# Tuning a nanobody against an archaeal SCP2 domain-containing protein

The target, an SCP2 domain-containing protein from Archaea: MSEAKELIKKMCDLQNSNEEIQKEMAGWSGVVQYKLDGEEFYVEYKSDGTCEFKEGVHSSPTFTVVAPPDFWLAVLKGQEDPVSGFMMGKYRIEGNIMEAQRLAGVIKKFQGKFEL

The starting nanobody: QVQLQESGGGLVQAGGSLRLSCAASGTTVSRNLVGWYRQAPGKEREFVAAILANGITSYADSVKGRFTISRDNAKNTVYLQMNSLKPEDTAVYYCAVVDPGRGYVRGPTYWGQGTQVTVSS

Modelled complex:
């Protein structure tokens, strides 16, 4: 299990245990699929602001992040900007690009604010 | 059918300012990821700034605090305000858009023709 996958799982656990984060995340539901160099897992986001981390490939994800695990870890830690990284071709998105902008916004809002 | 037309480049002294414009047709700037890139002679094209549909902005480290990306939805136009210009900012500046109609993307799909910015010392 890559450090990026471990951190995403920990972030989901934190979201489920923190009502302030749940309030900020509420109002959107969807499935973010990850493909990190052979690691496949997804996070289901619920409109109440909770989430579920799951192994494997979802049948109909909202969008998929396809990225090198070390690059994605740097994004999560605030060492890389997910918007500039995307614009420079450092990772790719499959599926609904408009919904993927929501993820980039969430990451940028929380980069460096939640040291895990 | 997407067309991007940059304007506002020119010659400016170091410390000066310029505002670049990117007028778009065939796409809606308020619903897309739009960015600016630049390419100096003999160098690779590099990212400068981007604005997301939701208004979130991102900048290259070399321009943070000096450049500002913005948009005017009514004019379907994206701007790059460039302040405190340095000779190192000399480049052709390109507007770029991510194609919203593709189900698989890695960076921008459509590019403008570019506008020259030259900063004299």
């Amino acid at each position: 299990m890559s450090e990026a996958k471990e951190l995403i799982k920990k972030m989901c656990d934190l979201q489920n245990s923190n009502e302030e984060i749940q309030k900020e995340m509420a109002g959107w539901s969807g499935v973010v699929q990850y493909k990190l160099d052979g690691e496949e897992f997804y996070v289901e986001y619920k409109s109440d602001g909770t989430c579920e981390f799951k192994e494997g490939v979802h049948s109909s994800p909202t969008f998929t992040v396809v990225a090198p695990p070390d690059f994605w870890l740097a994004v999560l830690k605030g060492q890389e900007d997910p918007v500039s990284g995307f614009m420079m071709g450092k990772y790719r998105i499959e599926g609904n690009i408009m919904e993927a902008q929501r993820l980039a916004g969430v990451i940028k809002k929380f980069q460096g604010k939640f040291e895990l | 059918q997407v067309q991007l037309q940059e304007s506002g480049g020119g010659l400016v002294q170091a410390g000066g300012s310029l505002r670049l414009s990117c007028a778009a047709s065939g796409t809606t700037v308020s619903r897309n990821l739009v960015g600016w890139y630049r390419q100096a002679p003999g160098k690779e094209r590099e990212f400068v700034a981007a604005i997301l549909a939701n208004g979130i902005t991102s900048y290259a480290d070399s321009v943070k605090g000096r450049f500002t990306i913005s948009r005017d939805n009514a004019k379907n136009t994206v701007y790059l305000q460039m302040n405190s210009l340095k000779p190192e900012d000399t480049a052709v500046y390109y507007c770029a858009v991510v194609d919203p109609g593709r189900g698989y993307v890695r960076g921008p799909t459509y590019w403008g023709q570019g506008t020259q910015v030259t900063v004299s010392s």

The site combines helical target residues, including V83, F86, M87, I97, M98 and Q101, with a strand running from R92 to E94. The nanobody meets it with all three CDR loops and framework residues Y37 and F47. Numbering is sequential along each chain, not by an antibody scheme.

All structures and binding outcomes here are computed rather than measured, and may be mistaken. Each mutant changes the nanobody and is compared with the baseline, the best design so far.

## G35D/Y104D

Problem: How do aspartates in CDR1 and CDR3 fare?

Solution: The mutant scores far below the baseline, with no reliable pose. Originally G35 grazes target M87, and Y104 rests on target R92 and E94. Burying a charge beside methionine may be costly, but neither change is tested alone.

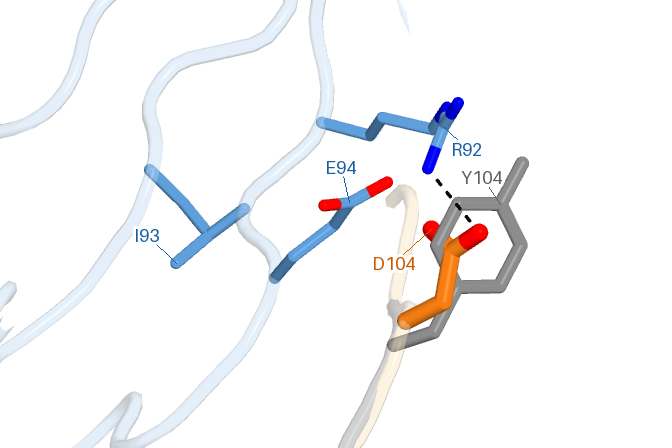
Y104D beside target R92, I93 and E94, with the old side chain gray, the new one orange and target residues blue. Here and below, any dashes link polar atoms that lie close in one sampled model; the description keeps to bonds found in a majority of the models.

## R31M/G103T

Problem: What do methionine in CDR1 and threonine in CDR3 bring?

Solution: The mutant ties in silico. Position 31 still only skims the target. T103 keeps glycine's hydrogen bond to target G95, which joins backbones and needs no side chain.

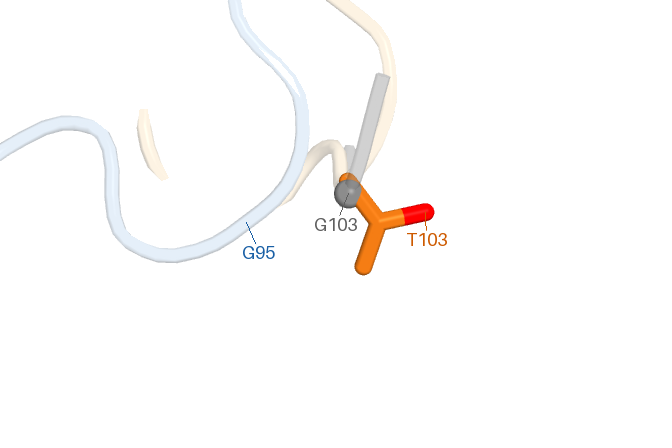
G103T beside target G95.

## S58A/Y104E

Problem: What follows from alanine in CDR2 and glutamate in CDR3?

Solution: It scores level with the baseline. A58 loses serine's hydrogen bond to target D81 but lies against V83 and S84. E104 forms a salt bridge with target R92, perhaps offset by repulsion from E94.

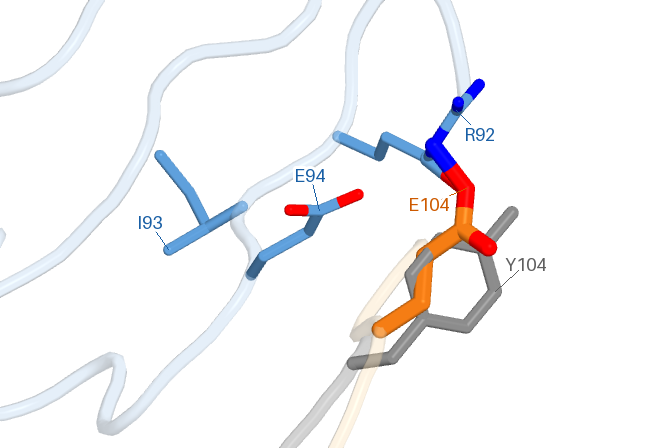
Y104E beside target R92, I93 and E94.

## S58K/R102N/V105I

Problem: How does this CDR2 and CDR3 combination compare?

Solution: It underperforms in silico. K58 trades a hydrogen bond for a salt bridge to target D81, N102 loses a faint touch on G95, and I105 keeps valine's contacts with F86, I93 and I97. Elsewhere, binder A53 gains target M98 while binder I56 loses K108. No clear culprit emerges.

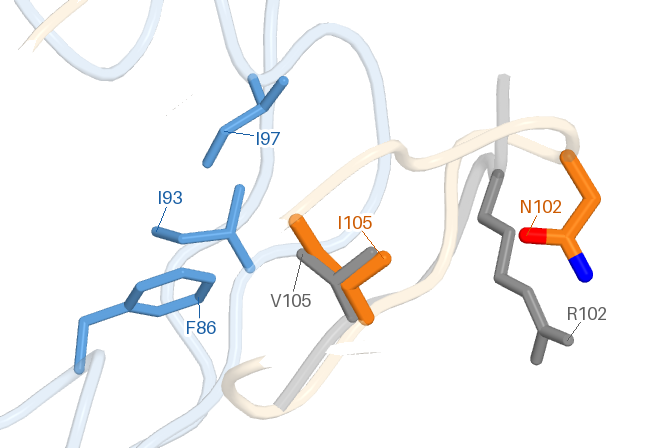
V105I and R102N, with target F86, I93 and I97.

## R31K

Problem: Does the kind of positive side chain matter here in CDR1?

Solution: The two designs score alike. Lysine, like arginine, only brushes target M98, so probably neither contributes much.

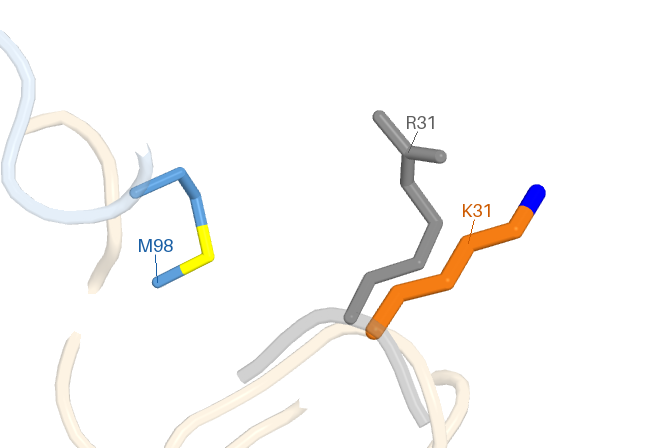
R31K near target M98.

## A50L/T57V

Problem: What happens when CDR2 becomes more hydrophobic?

Solution: The mutant underperforms badly in silico, and its pose is uncertain. In the baseline, A50 sits against target M87, while T57 hardly reaches K108. Leucine may crowd M87, though T57V could also matter.

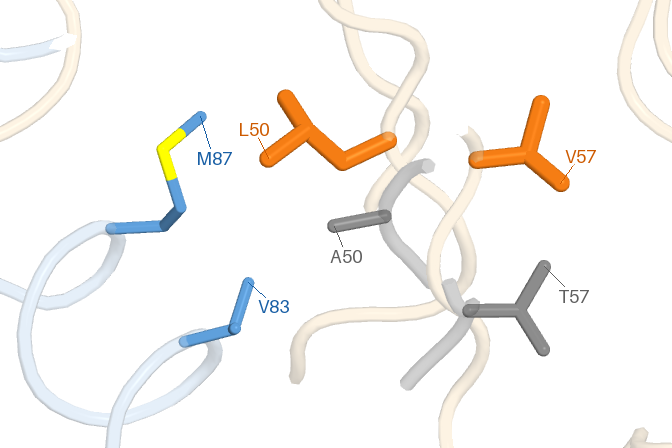
A50L and T57V, with target V83 and M87.

## S58V/R106Y

Problem: How do valine in CDR2 and tyrosine in CDR3 perform?

Solution: They score far below the baseline, yielding no dependable pose. The changes remove S58, which bonds to target D81, and R106, which bonds to the backbone of target G89 and lies along R92. Since S58A/Y104E tolerates losing the D81 bond, arginine's removal or valine's branching is the likelier cause.

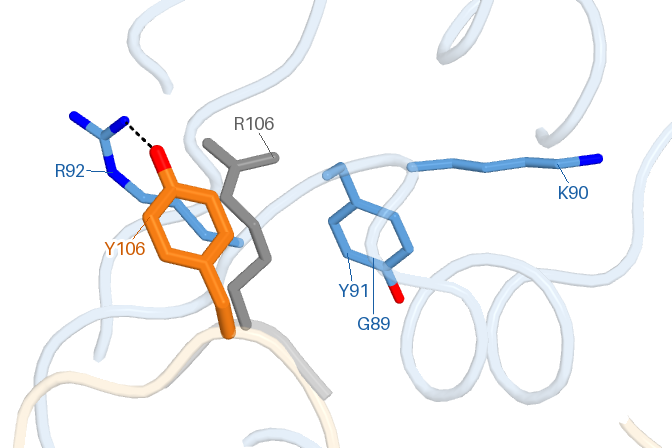
R106Y beside target G89, K90, Y91 and R92.

## G35E/L52Q/V105N

Problem: What comes of a polar change in each CDR?

Solution: In silico, the mutant underperforms by a wide margin and cannot be placed with confidence. Baseline G35 borders target M87, L52 covers V83 and Q101, and V105 meets F86 and I97. Polar groups probably shed water at a cost on these largely greasy surfaces, though the blame cannot be divided.

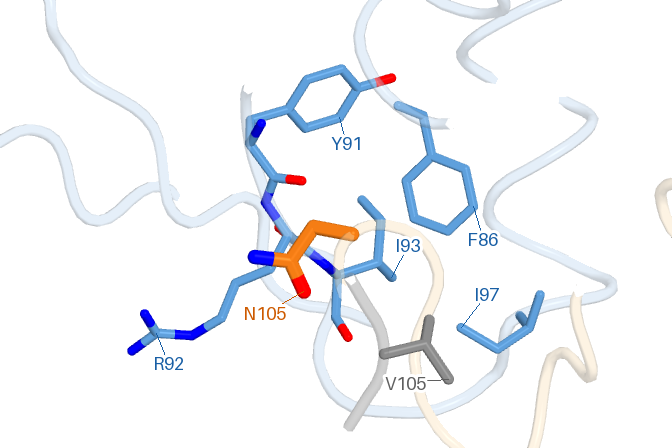
V105N laid onto the earlier design's pose, with target F86, Y91, R92, I93 and I97.

## A53T/G103T/G107A

Problem: What does enlarging these small CDR2 and CDR3 residues do?

Solution: The result is a draw in silico. T53 keeps alanine's backbone bond to target Q101, adds a side-chain bond, and reaches M98. However, binder positions 103 and 105 lose their backbone bonds to target G95 and I93, so gains and losses may cancel. A107, like glycine, just grazes target F86 and M87.

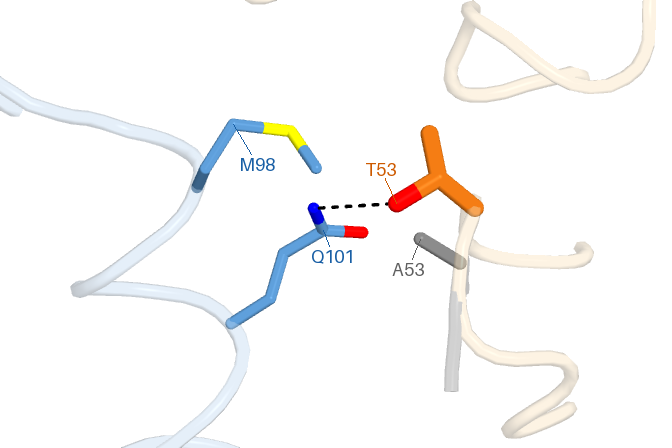
A53T beside target M98 and Q101.

## N32D

Problem: How does a negative charge at this CDR1 position fare?

Solution: It scores on par with the baseline. Neither side chain holds a lasting target contact. Binder I56 leaves target K108 at no evident cost.

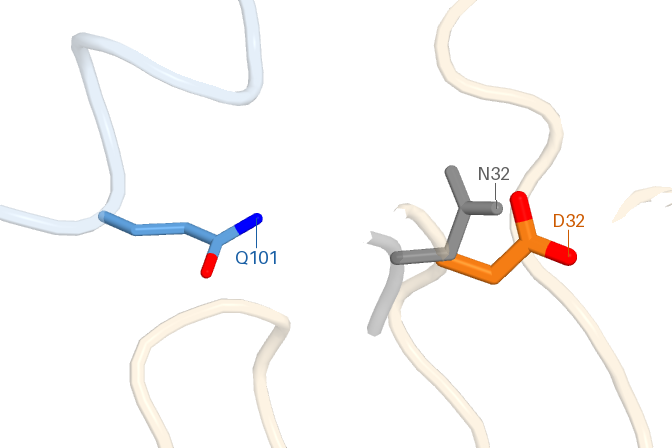
N32D near target Q101.

## Y104L

Problem: What if leucine replaces this CDR3 tyrosine?

Solution: The mutant matches the baseline in silico. Leucine rests on target R92 and E94 as tyrosine does, so the ring appears dispensable.

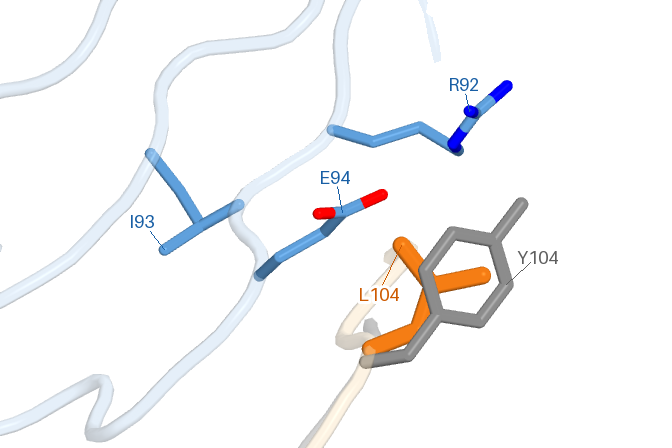
Y104L beside target R92, I93 and E94.

## Y104E

Problem: What does this CDR3 glutamate do alone?

Solution: It scores neither above nor below the baseline. In place of tyrosine's packing, E104 pairs with target R92 while lying against like-charged E94. With opposite charges so close together, attraction may simply balance repulsion.

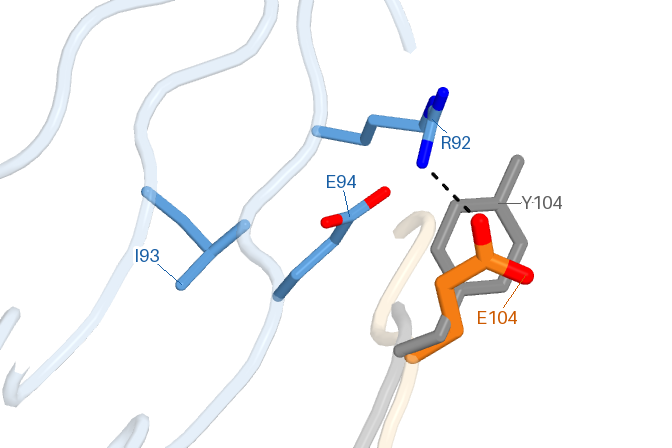
Y104E beside target R92, I93 and E94.

## P100T/Y104R/V105A

Problem: How does this reworking of CDR3 compare?

Solution: It outperforms in silico and becomes the baseline. T100 settles on target I97 and M98, where proline has no stable contact. R104 rests on target E94, near like-charged R92. A105 gives up target I97 but keeps F86 and the I93 backbone bond. Binder R106 also gains target Y91, and binder G107 bonds to the backbone of F86. The loop may seat more closely, though no single change can take the credit.

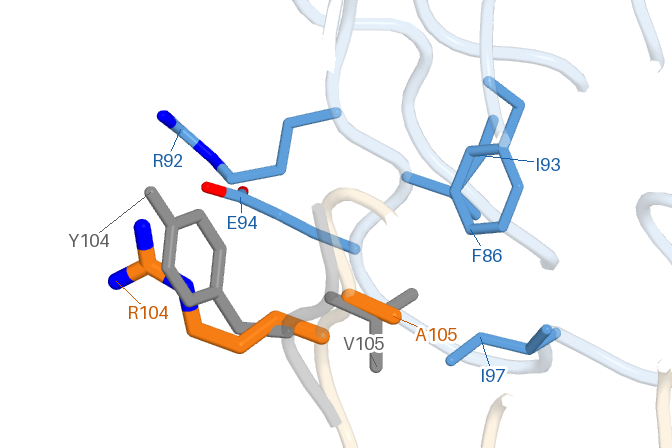
V105A and Y104R, with target F86, R92, I93, E94 and I97.

## T100S

Problem: Does the new CDR3 threonine's methyl group matter?

Solution: Serine scores about even, so threonine stays. S100 keeps target M98 but loses I97. Binder A105 picks up I97 and binder R104 forms a salt bridge with E94, possibly compensating.

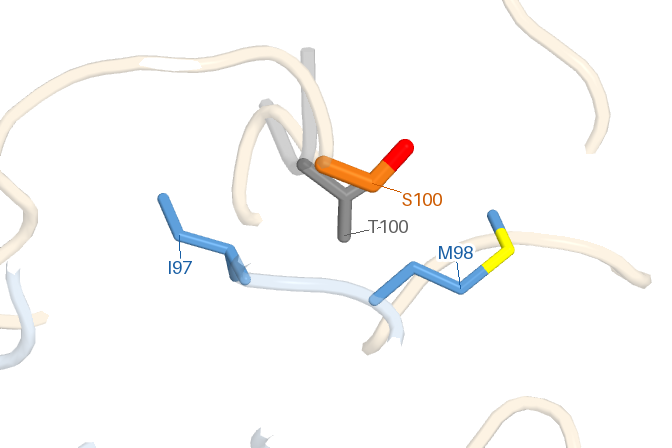
T100S beside target I97 and M98.

## A53S/G103P

Problem: What do serine in CDR2 and proline in CDR3 bring?

Solution: The mutant scores above the baseline and replaces it. S53 retains alanine's contacts and adds a side-chain hydrogen bond to target Q101. P103 preserves the backbone bond to target G95 and may stiffen the loop, while binder R104 no longer sits near target R92. Either change could be responsible; the earlier T53 mutant makes a similar Q101 bond yet only ties.

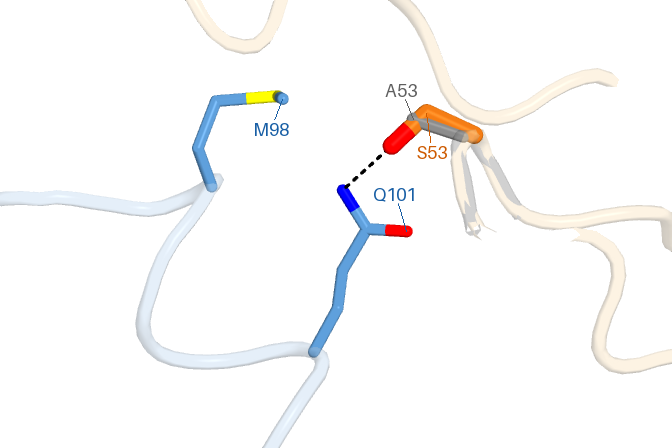
A53S beside target M98 and Q101.

## L33I

Problem: What happens when this CDR1 leucine becomes its isomer?

Solution: Isoleucine outperforms leucine in silico and is carried forward. It keeps target M87 and Q101 but loses F86. Binder Y37 and S53 also lose target M88 and M98, respectively. The contacts do not explain the gain; isoleucine's branching may suit the local backbone.

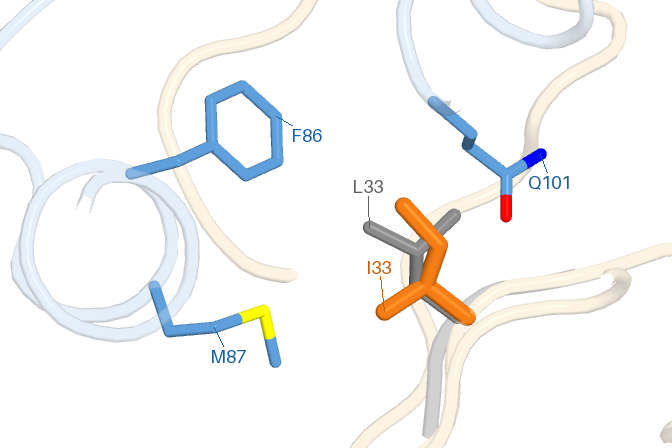
L33I beside target F86, M87 and Q101.

## R31K

Problem: How does this CDR1 lysine fare on the current baseline?

Solution: It scores much the same, so arginine stays. Both side chains make only glancing contact with target M98.

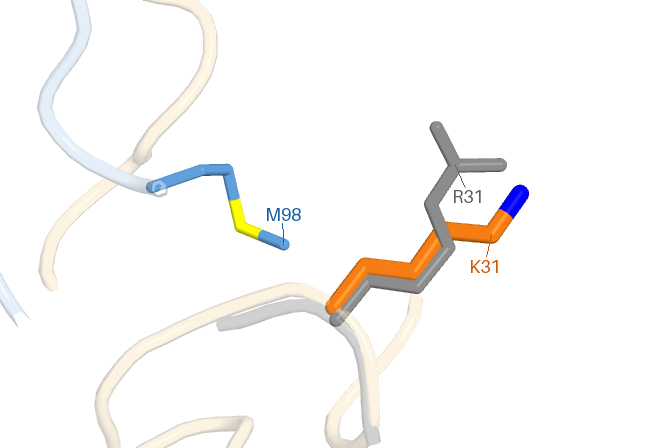
R31K near target M98.

## What the predictions favor

The best design carries L33I/A53S/P100T/G103P/Y104R/V105A. It scores far above the start, with a confidently predicted interface.

Its sequence: QVQLQESGGGLVQAGGSLRLSCAASGTTVSRNIVGWYRQAPGKEREFVAAILSNGITSYADSVKGRFTISRDNAKNTVYLQMNSLKPEDTAVYYCAVVDTGRPRARGPTYWGQGTQVTVSS

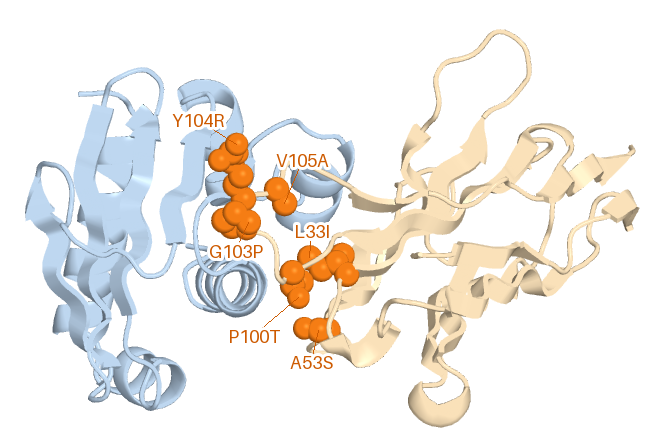
The whole final complex, with the target pale blue, the binder pale orange and side chains that differ from the start as orange spheres.

The predictions favor a snug, nonpolar surround for target M87, built from binder I33, Y37, F47, A50 and V98, with L52 covering target V83. At the rim, they favor a small hydroxyl at binder 53 for target Q101, and threonine or serine at 100 against target M98.

CDR3 holds on largely through backbone hydrogen bonds: binder P103 to target G95, A105 to I93, and G107 to F86, with the R106 side chain reaching the backbone of G89. The favored loop is compact at 105 and keeps that arginine. Binder positions 31, 32 and 104 appear permissive, and added salt bridges bring no predicted gain.

The changes to avoid, each seen only in combinations, are acids at binder 35, bulk at 50, polar residues at 52 and 105, valine or lysine at 58, and tyrosine at 106.